Scientist: The target is an HPt domain-containing protein from an unclassified Sulfurovum, possibly just one domain of it.

Target sequence: MSVDINALASDFGCSTDDVKVMLSEIVVSLDDIYVAIEALLGENDCGAVAELGGMVQAKINHFHIKDMDVAAASLVEAANAGNAAGCQASFASLQAVLNEVKGLI

Starting minibinder: MLEELRAEAQELLEAVKDDPLLYRISRAVVASIEEDIENAEAAEARPGDGTAARVYRILVAIIRRRIRRLRRRIRDIRRARQ

Modelled complex:
Amino acid sequence: MSVDINALASDFGCSTDDVKVMLSEIVVSLDDIYVAIEALLGENDCGAVAELGGMVQAKINHFHIKDMDVAAASLVEAANAGNAAGCQASFASLQAVLNEVKGLI
Amino acid sequence: MLEELRAEAQELLEAVKDDPLLYRISRAVVASIEEDIENAEAAEARPGDGTAARVYRILVAIIRRRIRRLRRRIRDIRRARQ
């Protein structure tokens, strides 16, 4: 599901420009976290991956980015299970959704 | 360490409090930095946990980068107005 900027502006009681500023900051924050997740997956540090995945979920909680929340939850679940292939698949989905969000702002 | 980073972020926000555009931008960024600081504090509170130590170092690096980015963004916006 795409992010609905007009719905978010209504929910937050602010302008669509304000929503775009918030989303832009979230994208920057997620880029930093995703770089770290990629490195941790290369080191097979599933514990740290799970923790950062939870932080992704917390950062997007108010923005209703369902596809990202699903991918982050799958990443955390795979990381807790030690499932490296599941982590890689979930992380690829996270990157794809982030790129989609970047296109909207 | 974390207290110093929090103070740096608040200092940047205070420096732009009279500029509505910069304040709105800086408030959003500082709120996000505060979340990262809180997560870093939680990791710091787990001594002897190797995962927590790694998460802490990652978050500190991210927080520092975000503060530098915000400081640069404020400077660039002010210069563009001159």
């Amino acid at each position: 599901m795409s992010v609905d900027i007009n719905a978010l502006a209504s929910d937050f009681g602010c302008s669509t420009d304000d929503v775009k500023v918030m989303l832009s900051e979230i994208v920057v924050s997620l880029d930093d976290i995703y770089v770290a997740i990629e490195a941790l997956l290369g080191e097979n540090d599933c514990g740290a991956v799970a923790e950062l995945g939870g932080m992704v979920q917390a950062k997007i909680n108010h923005f209703h980015i369902k596809d990202m929340d699903v991918a982050a939850a799958s990443l955390v679940e795979a990381a807790n299970a030690g499932n490296a292939a599941g982590c890689q698949a979930s992380f690829a989905s996270l990157q794809a959704v982030l790129n989609e969000v970047k296109g909207l702002i | 360490m974390l207290e110093e980073l929090r103070a740096e972020a608040q200092e940047l926000l205070e420096a732009v409090k009279d500029d509505p555009l910069l304040y709105r931008i800086s408030r959003a960024v500082v709120a996000s930095i505060e979340e990262d600081i809180e997560n870093a504090e939680a990791a710091e509170a787990r001594p002897g946990d190797g995962t927590a130590a790694r998460v802490y170092r990652i978050l500190v690096a991210i927080i520092r980068r975000r503060i530098r980015r915000l400081r640069r963004r404020i400077r660039d916006i002010r210069r563009a107005r001159q």

Colleague: The structures and binding effects here are model predictions, so experiments might disagree.

Scientist: If the binder carried R46Y and R54Y, would it lose grip on the target?

Colleague: Yes, its predicted grip loosens sharply. The binder's loop residue Arg46 pairs with target Glu51, and its Arg54, on helix 3, with target Glu43 and Asp45. Neutral tyrosines cannot keep those salt bridges: Tyr46 finds no stable partner, Tyr54 rests on target Ala36, and the binder shifts.

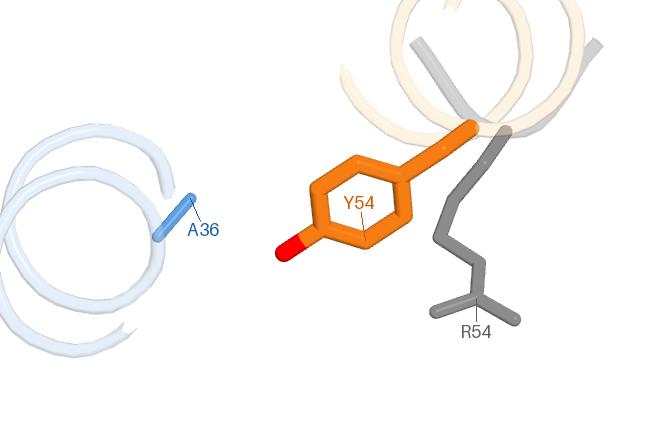
R54Y near target Ala36, with the old binder overlaid on the new pose, the old side chain gray, the new orange and target residues blue. Throughout, dashed lines are the polar contacts of just the one model drawn; a bond that most other predictions lack is treated as absent in the text.

Scientist: Could E35Q with R54S weaken the interaction?

Colleague: Yes, it likely does. On helix 2, binder Gln35 gives up glutamate's salt bridge to target Lys59, while the short Ser54 only grazes target Asp45. Either lost pairing could be responsible.

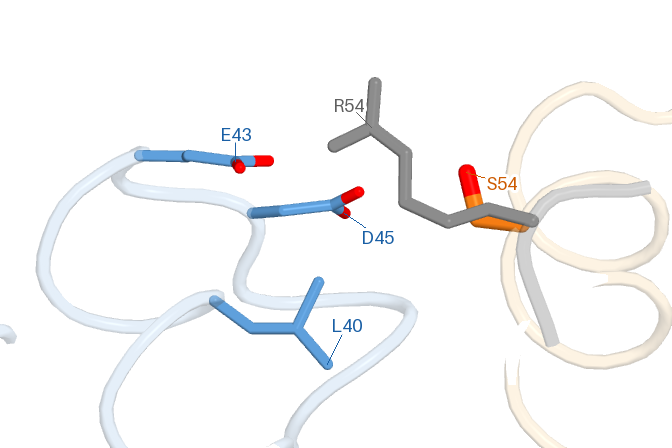
R54S with target Leu40, Glu43 and Asp45.

Scientist: Is binding diminished in the candidate with D36Y and V55I?

Colleague: Yes, in the prediction. Binder Tyr36, on helix 2, trades aspartate's salt bridge with target Lys59 for packing and hydrogen bonds to target Ser29. On helix 3, Ile55 adds target Leu52 to valine's partners, Ala48 and Glu51. The lost charge or the extra bulk may outweigh these gains.

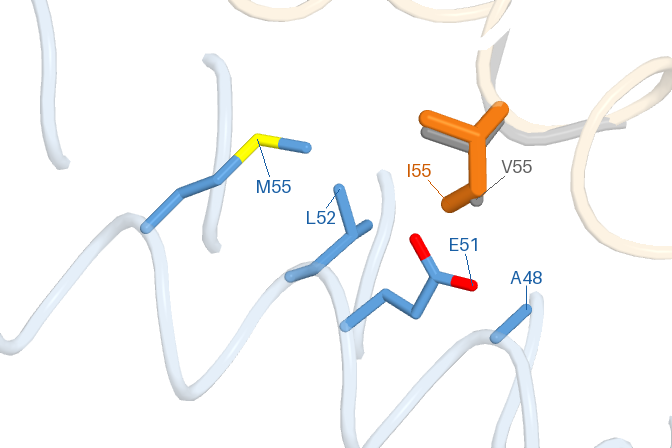
V55I with target Ala48, Glu51, Leu52 and Met55.

Scientist: Would a V29A variant lose its grip?

Colleague: No, its computed grip tightens, making it the baseline. Alanine on helix 2 still touches target Glu25, binder Ala28 now does too, and binder Ser32 hydrogen-bonds to target Ser29. The smaller side chain may let the helix settle more comfortably.

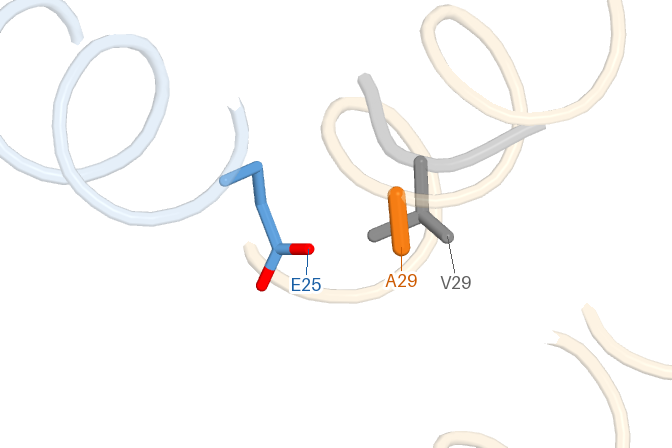
V29A with target Glu25.

Scientist: Could I62M weaken the interaction?

Colleague: Unlikely; it should stay similar, so the baseline stands. On helix 3, flexible methionine covers target Asp32 and Ile33 as isoleucine does, apparently an adequate hydrophobic substitute.

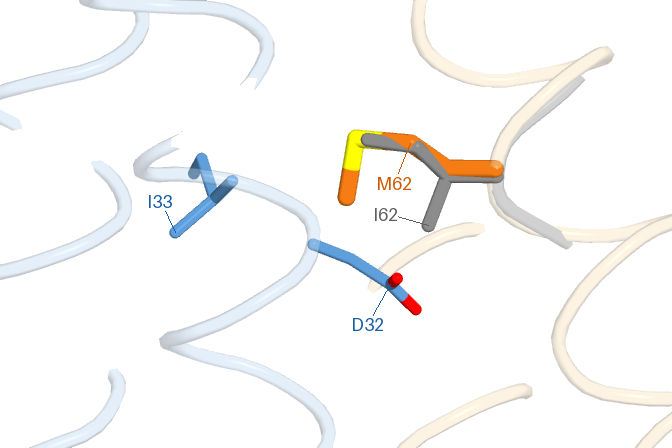
I62M with target Asp32 and Ile33.

Scientist: Is binding diminished with N39D?

Colleague: No, predicted binding is about level, and Asn39 stays. Both similarly shaped residues lie against target Met55 from helix 2. Binder Glu35 loses its salt bridge, as it does with I62M, so that pairing seems dispensable.

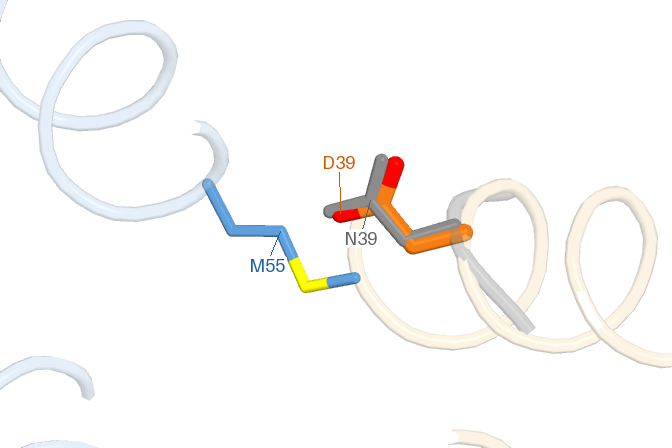
N39D with target Met55.

Scientist: If the I58G variant were made, would its grip slip?

Colleague: Yes, considerably, according to the model. Binder Ile58, on helix 3, meets target Leu40, whereas glycine has no side chain to offer. It probably leaves a hydrophobic gap and may also destabilize the helix.

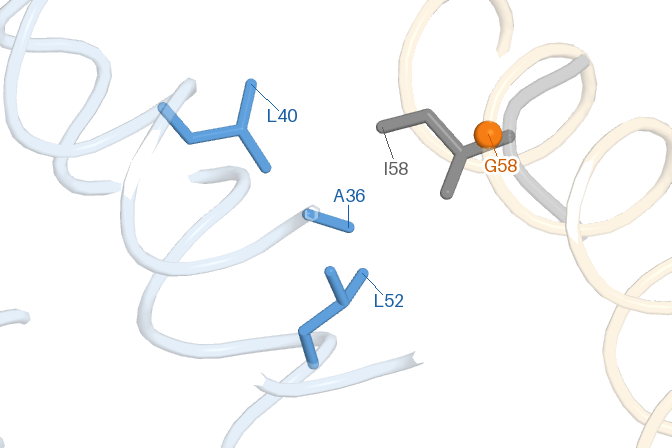
I58G with target Ala36, Leu40 and Leu52.

Scientist: Could N39L with I58F weaken the interaction?

Colleague: Yes, a large loss is expected. Binder Leu39 keeps target Met55, and Phe58 reaches target Ala36 as well as Leu40, but several helix 2 contacts disappear. The ring may fit poorly, though leucine could share the blame.

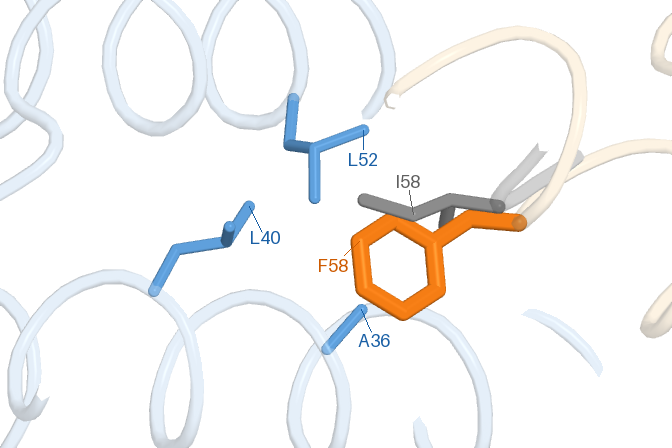
I58F with target Ala36, Leu40 and Leu52.

Scientist: Is binding diminished in the R66W candidate?

Colleague: Yes, modelled binding falls. Tryptophan on helix 3 retains contact with target Val28 and Ser29, but replaces arginine's salt bridge to target Glu25 with a hydrogen bond. That suggests the charge matters.

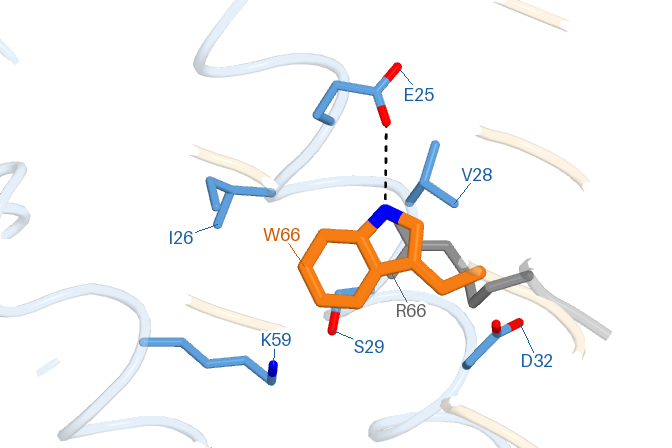
R66W with target Glu25, Ile26, Val28, Ser29, Asp32 and Lys59.

Scientist: With S32G and R73Q, would the binder lose grip?

Colleague: No, its predicted hold tightens, and both mutations join the baseline. Binder Gly32, on helix 2, loses serine's hydrogen bond to target Ser29, and Gln73, on helix 3, loses arginine's salt bridge to target Glu25. The contacts don't explain the gain.

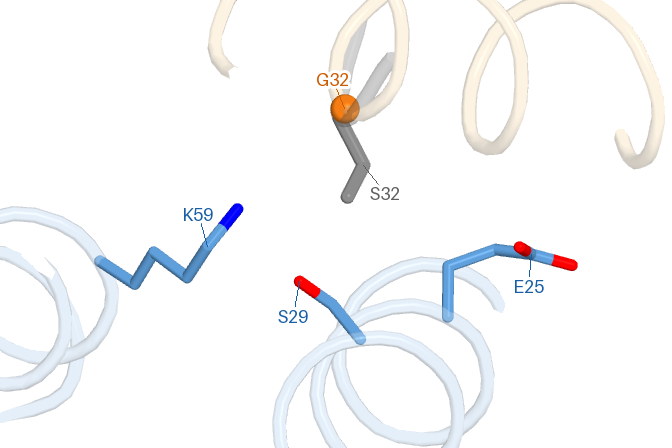
S32G with target Glu25, Ser29 and Lys59.

Scientist: Could A29F with V55Y weaken the interaction?

Colleague: Yes, probably severely, and the model cannot place the binder reliably. Aromatic rings replace small binder residues facing target Glu25 and Ala48, so crowding is plausible at either site.

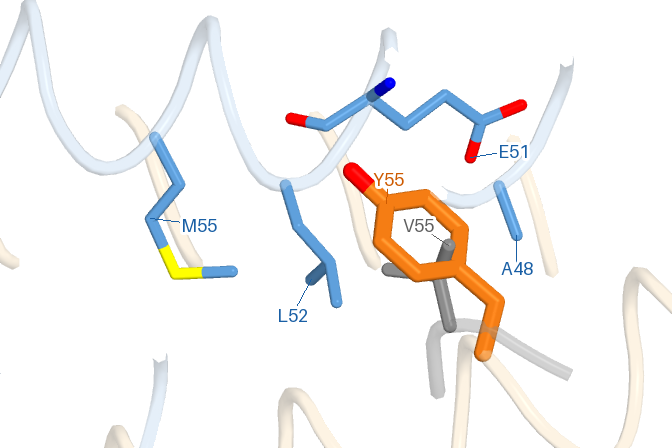
V55Y with target Ala48, Glu51, Leu52 and Met55.

Scientist: Is binding diminished with D36N and R54K?

Colleague: No, it is predicted to improve, and this becomes the baseline. Binder Asn36 holds target Lys59 by a hydrogen bond instead of a salt bridge. Lys54 leaves target Leu40 but still pairs with Glu43 and Asp45. Both preserve their polar partners, though why the pair helps is unclear.

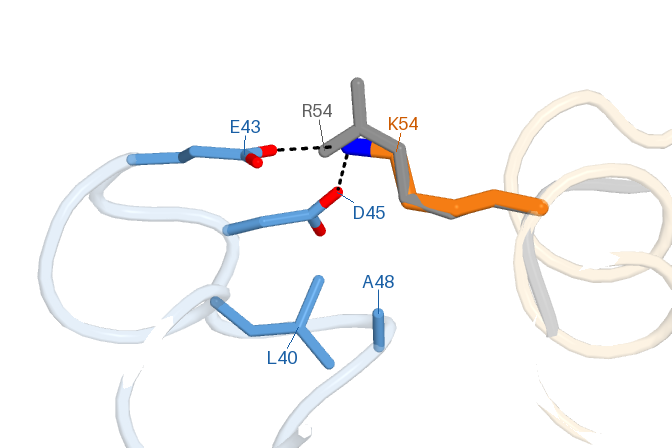
R54K with target Leu40, Glu43, Asp45 and Ala48.

Scientist: Would a V55H variant lose its grip?

Colleague: Yes, its computed grip is far looser, with no dependable placement. Binder Val55 nestles against target Ala48 and Glu51, where a larger, polar ring probably fits badly.

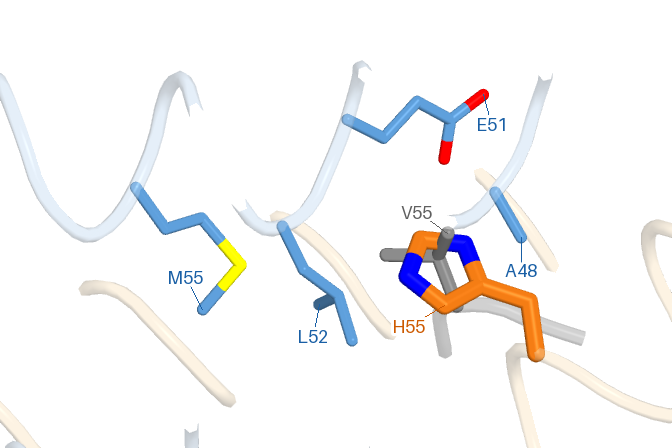
V55H with target Ala48, Glu51, Leu52 and Met55.

Scientist: Could I58D weaken the interaction?

Colleague: Yes, it likely weakens it greatly, and the binder's position becomes uncertain. Aspartate would put a charge where isoleucine covers target Leu40, presumably a costly exchange on a hydrophobic patch.

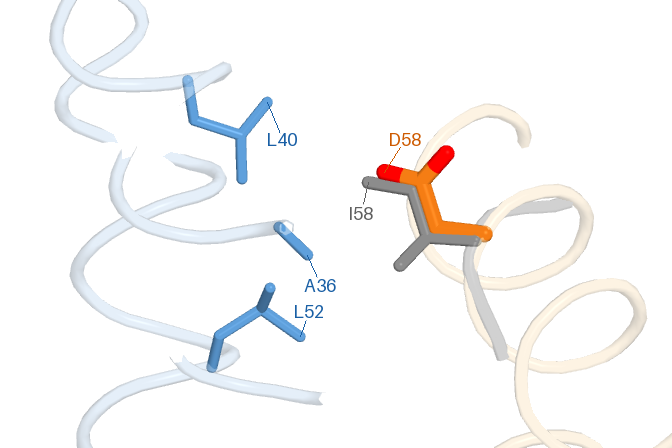
I58D overlaid on the earlier design's pose, with target Ala36, Leu40 and Leu52.

Scientist: Is binding diminished with N39F and V55Y?

Colleague: Yes, predicted binding drops. Binder Phe39 adds target Ala58 to Met55, while Tyr55 keeps target Glu51 but leaves Ala48 for Leu52 and Met55. Binder Thr51 also loses Ala48, hinting that the added bulk disturbs a close fit.

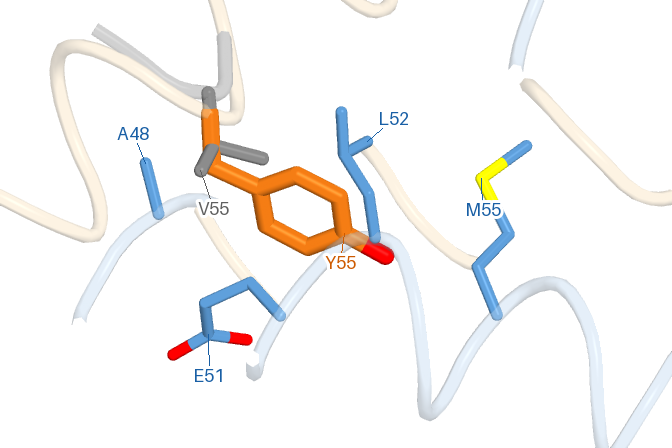
V55Y with target Ala48, Glu51, Leu52 and Met55.

Scientist: With K54R and A61V, would the grip loosen?

Colleague: No, the modelled grip is much the same, so neither is kept. Binder Arg54 holds both salt bridges and regains target Leu40, while position 61 on helix 3 has no lasting target contact either way. Either positive residue seems to serve at 54.

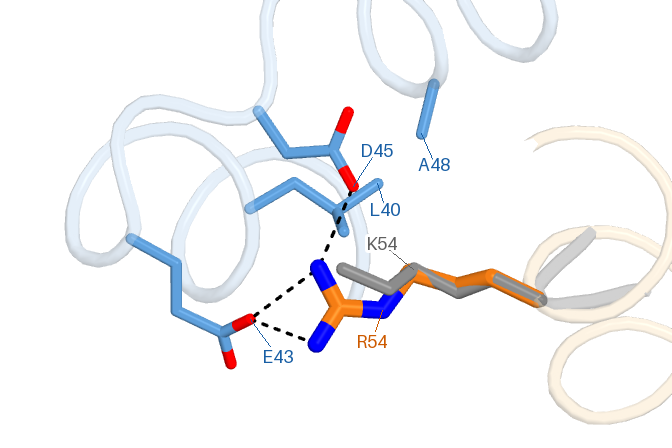
K54R with target Leu40, Glu43, Asp45 and Ala48.

Scientist: Could A29V with E35M weaken the interaction?

Colleague: Yes, it should weaken it markedly. Binder Val29 presses on target Glu25, which alanine now only brushes, and Met35 swaps the salt bridge for packing on target Ala58 and Lys59. Valine's earlier showing makes it a suspect, but methionine may contribute.

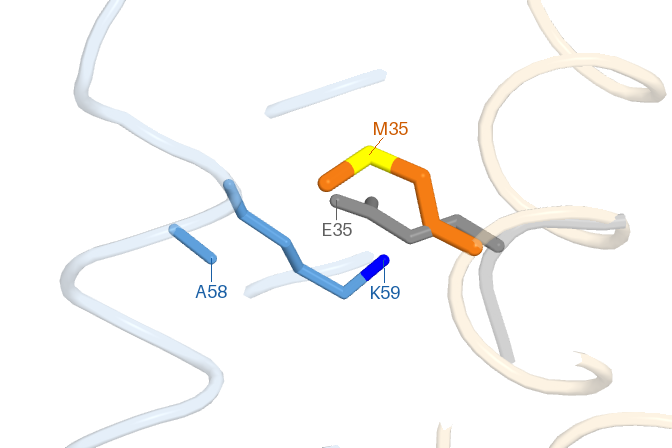
E35M with target Ala58 and Lys59.

Scientist: Is binding diminished with A28L?

Colleague: No, it is expected to stay about even, and the baseline remains. Leucine on helix 2 reaches target Val21 and Met22 besides Glu25, but binder Arg24 loses Val21, perhaps offsetting the gain.

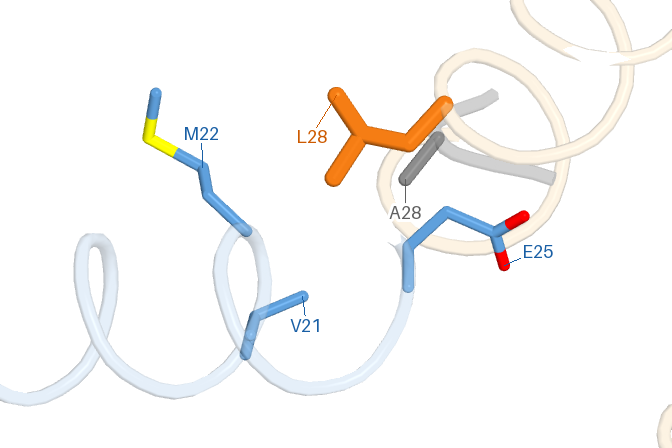
A28L with target Val21, Met22 and Glu25.

Scientist: If the A29L variant were made, would it lose grip?

Colleague: Yes, its predicted grip loosens dramatically. Leucine reaches target Val28, but binder Arg24 loses target Val21 and binder Ala28 loses target Glu25. Bulk here may push helix 2 out of place.

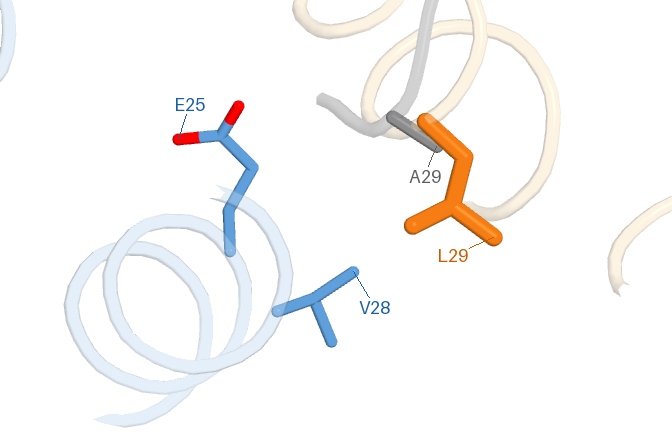
A29L with target Glu25 and Val28.

Scientist: Which design comes out best overall?

Colleague: The one carrying V29A, S32G, D36N, R54K and R73Q. It is predicted to bind far better than the start, with a confidently modelled interface.

Final sequence: MLEELRAEAQELLEAVKDDPLLYRISRAAVAGIEENIENAEAAEARPGDGTAAKVYRILVAIIRRRIRRLRRQIRDIRRARQ

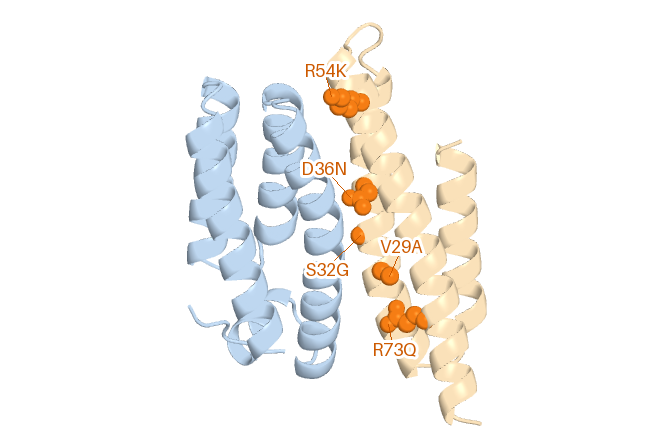
The final complex, with the target pale blue, the binder pale orange and side chains differing from the start as orange spheres.

Scientist: What does this target want from a binder?

Colleague: The predictions favor positive side chains facing its acidic surface: binder Arg24 at target Asp18, Arg46 at Glu51, lysine or arginine at 54 beside Glu43 and Asp45, Arg66 at Glu25, and Arg65 and Arg69 at Asp32. Of these, only Arg66 is changed alone.

Between them, the predictions favor modest aliphatic residues: binder Val55 on target Ala48, Ile58 on Leu40, Leu59 on Met55, and isoleucine or methionine at 62 against Asp32. On helix 2, they favor alanine at 29, with polar Glu35 and Asn36 toward target Lys59.

They disfavor bulk at binder positions 29 and 55, glycine or aspartate at 58, and neutral replacements at 54 or 66, although some of that evidence comes from paired mutations. Extra contacts alone are a poor guide to predicted binding.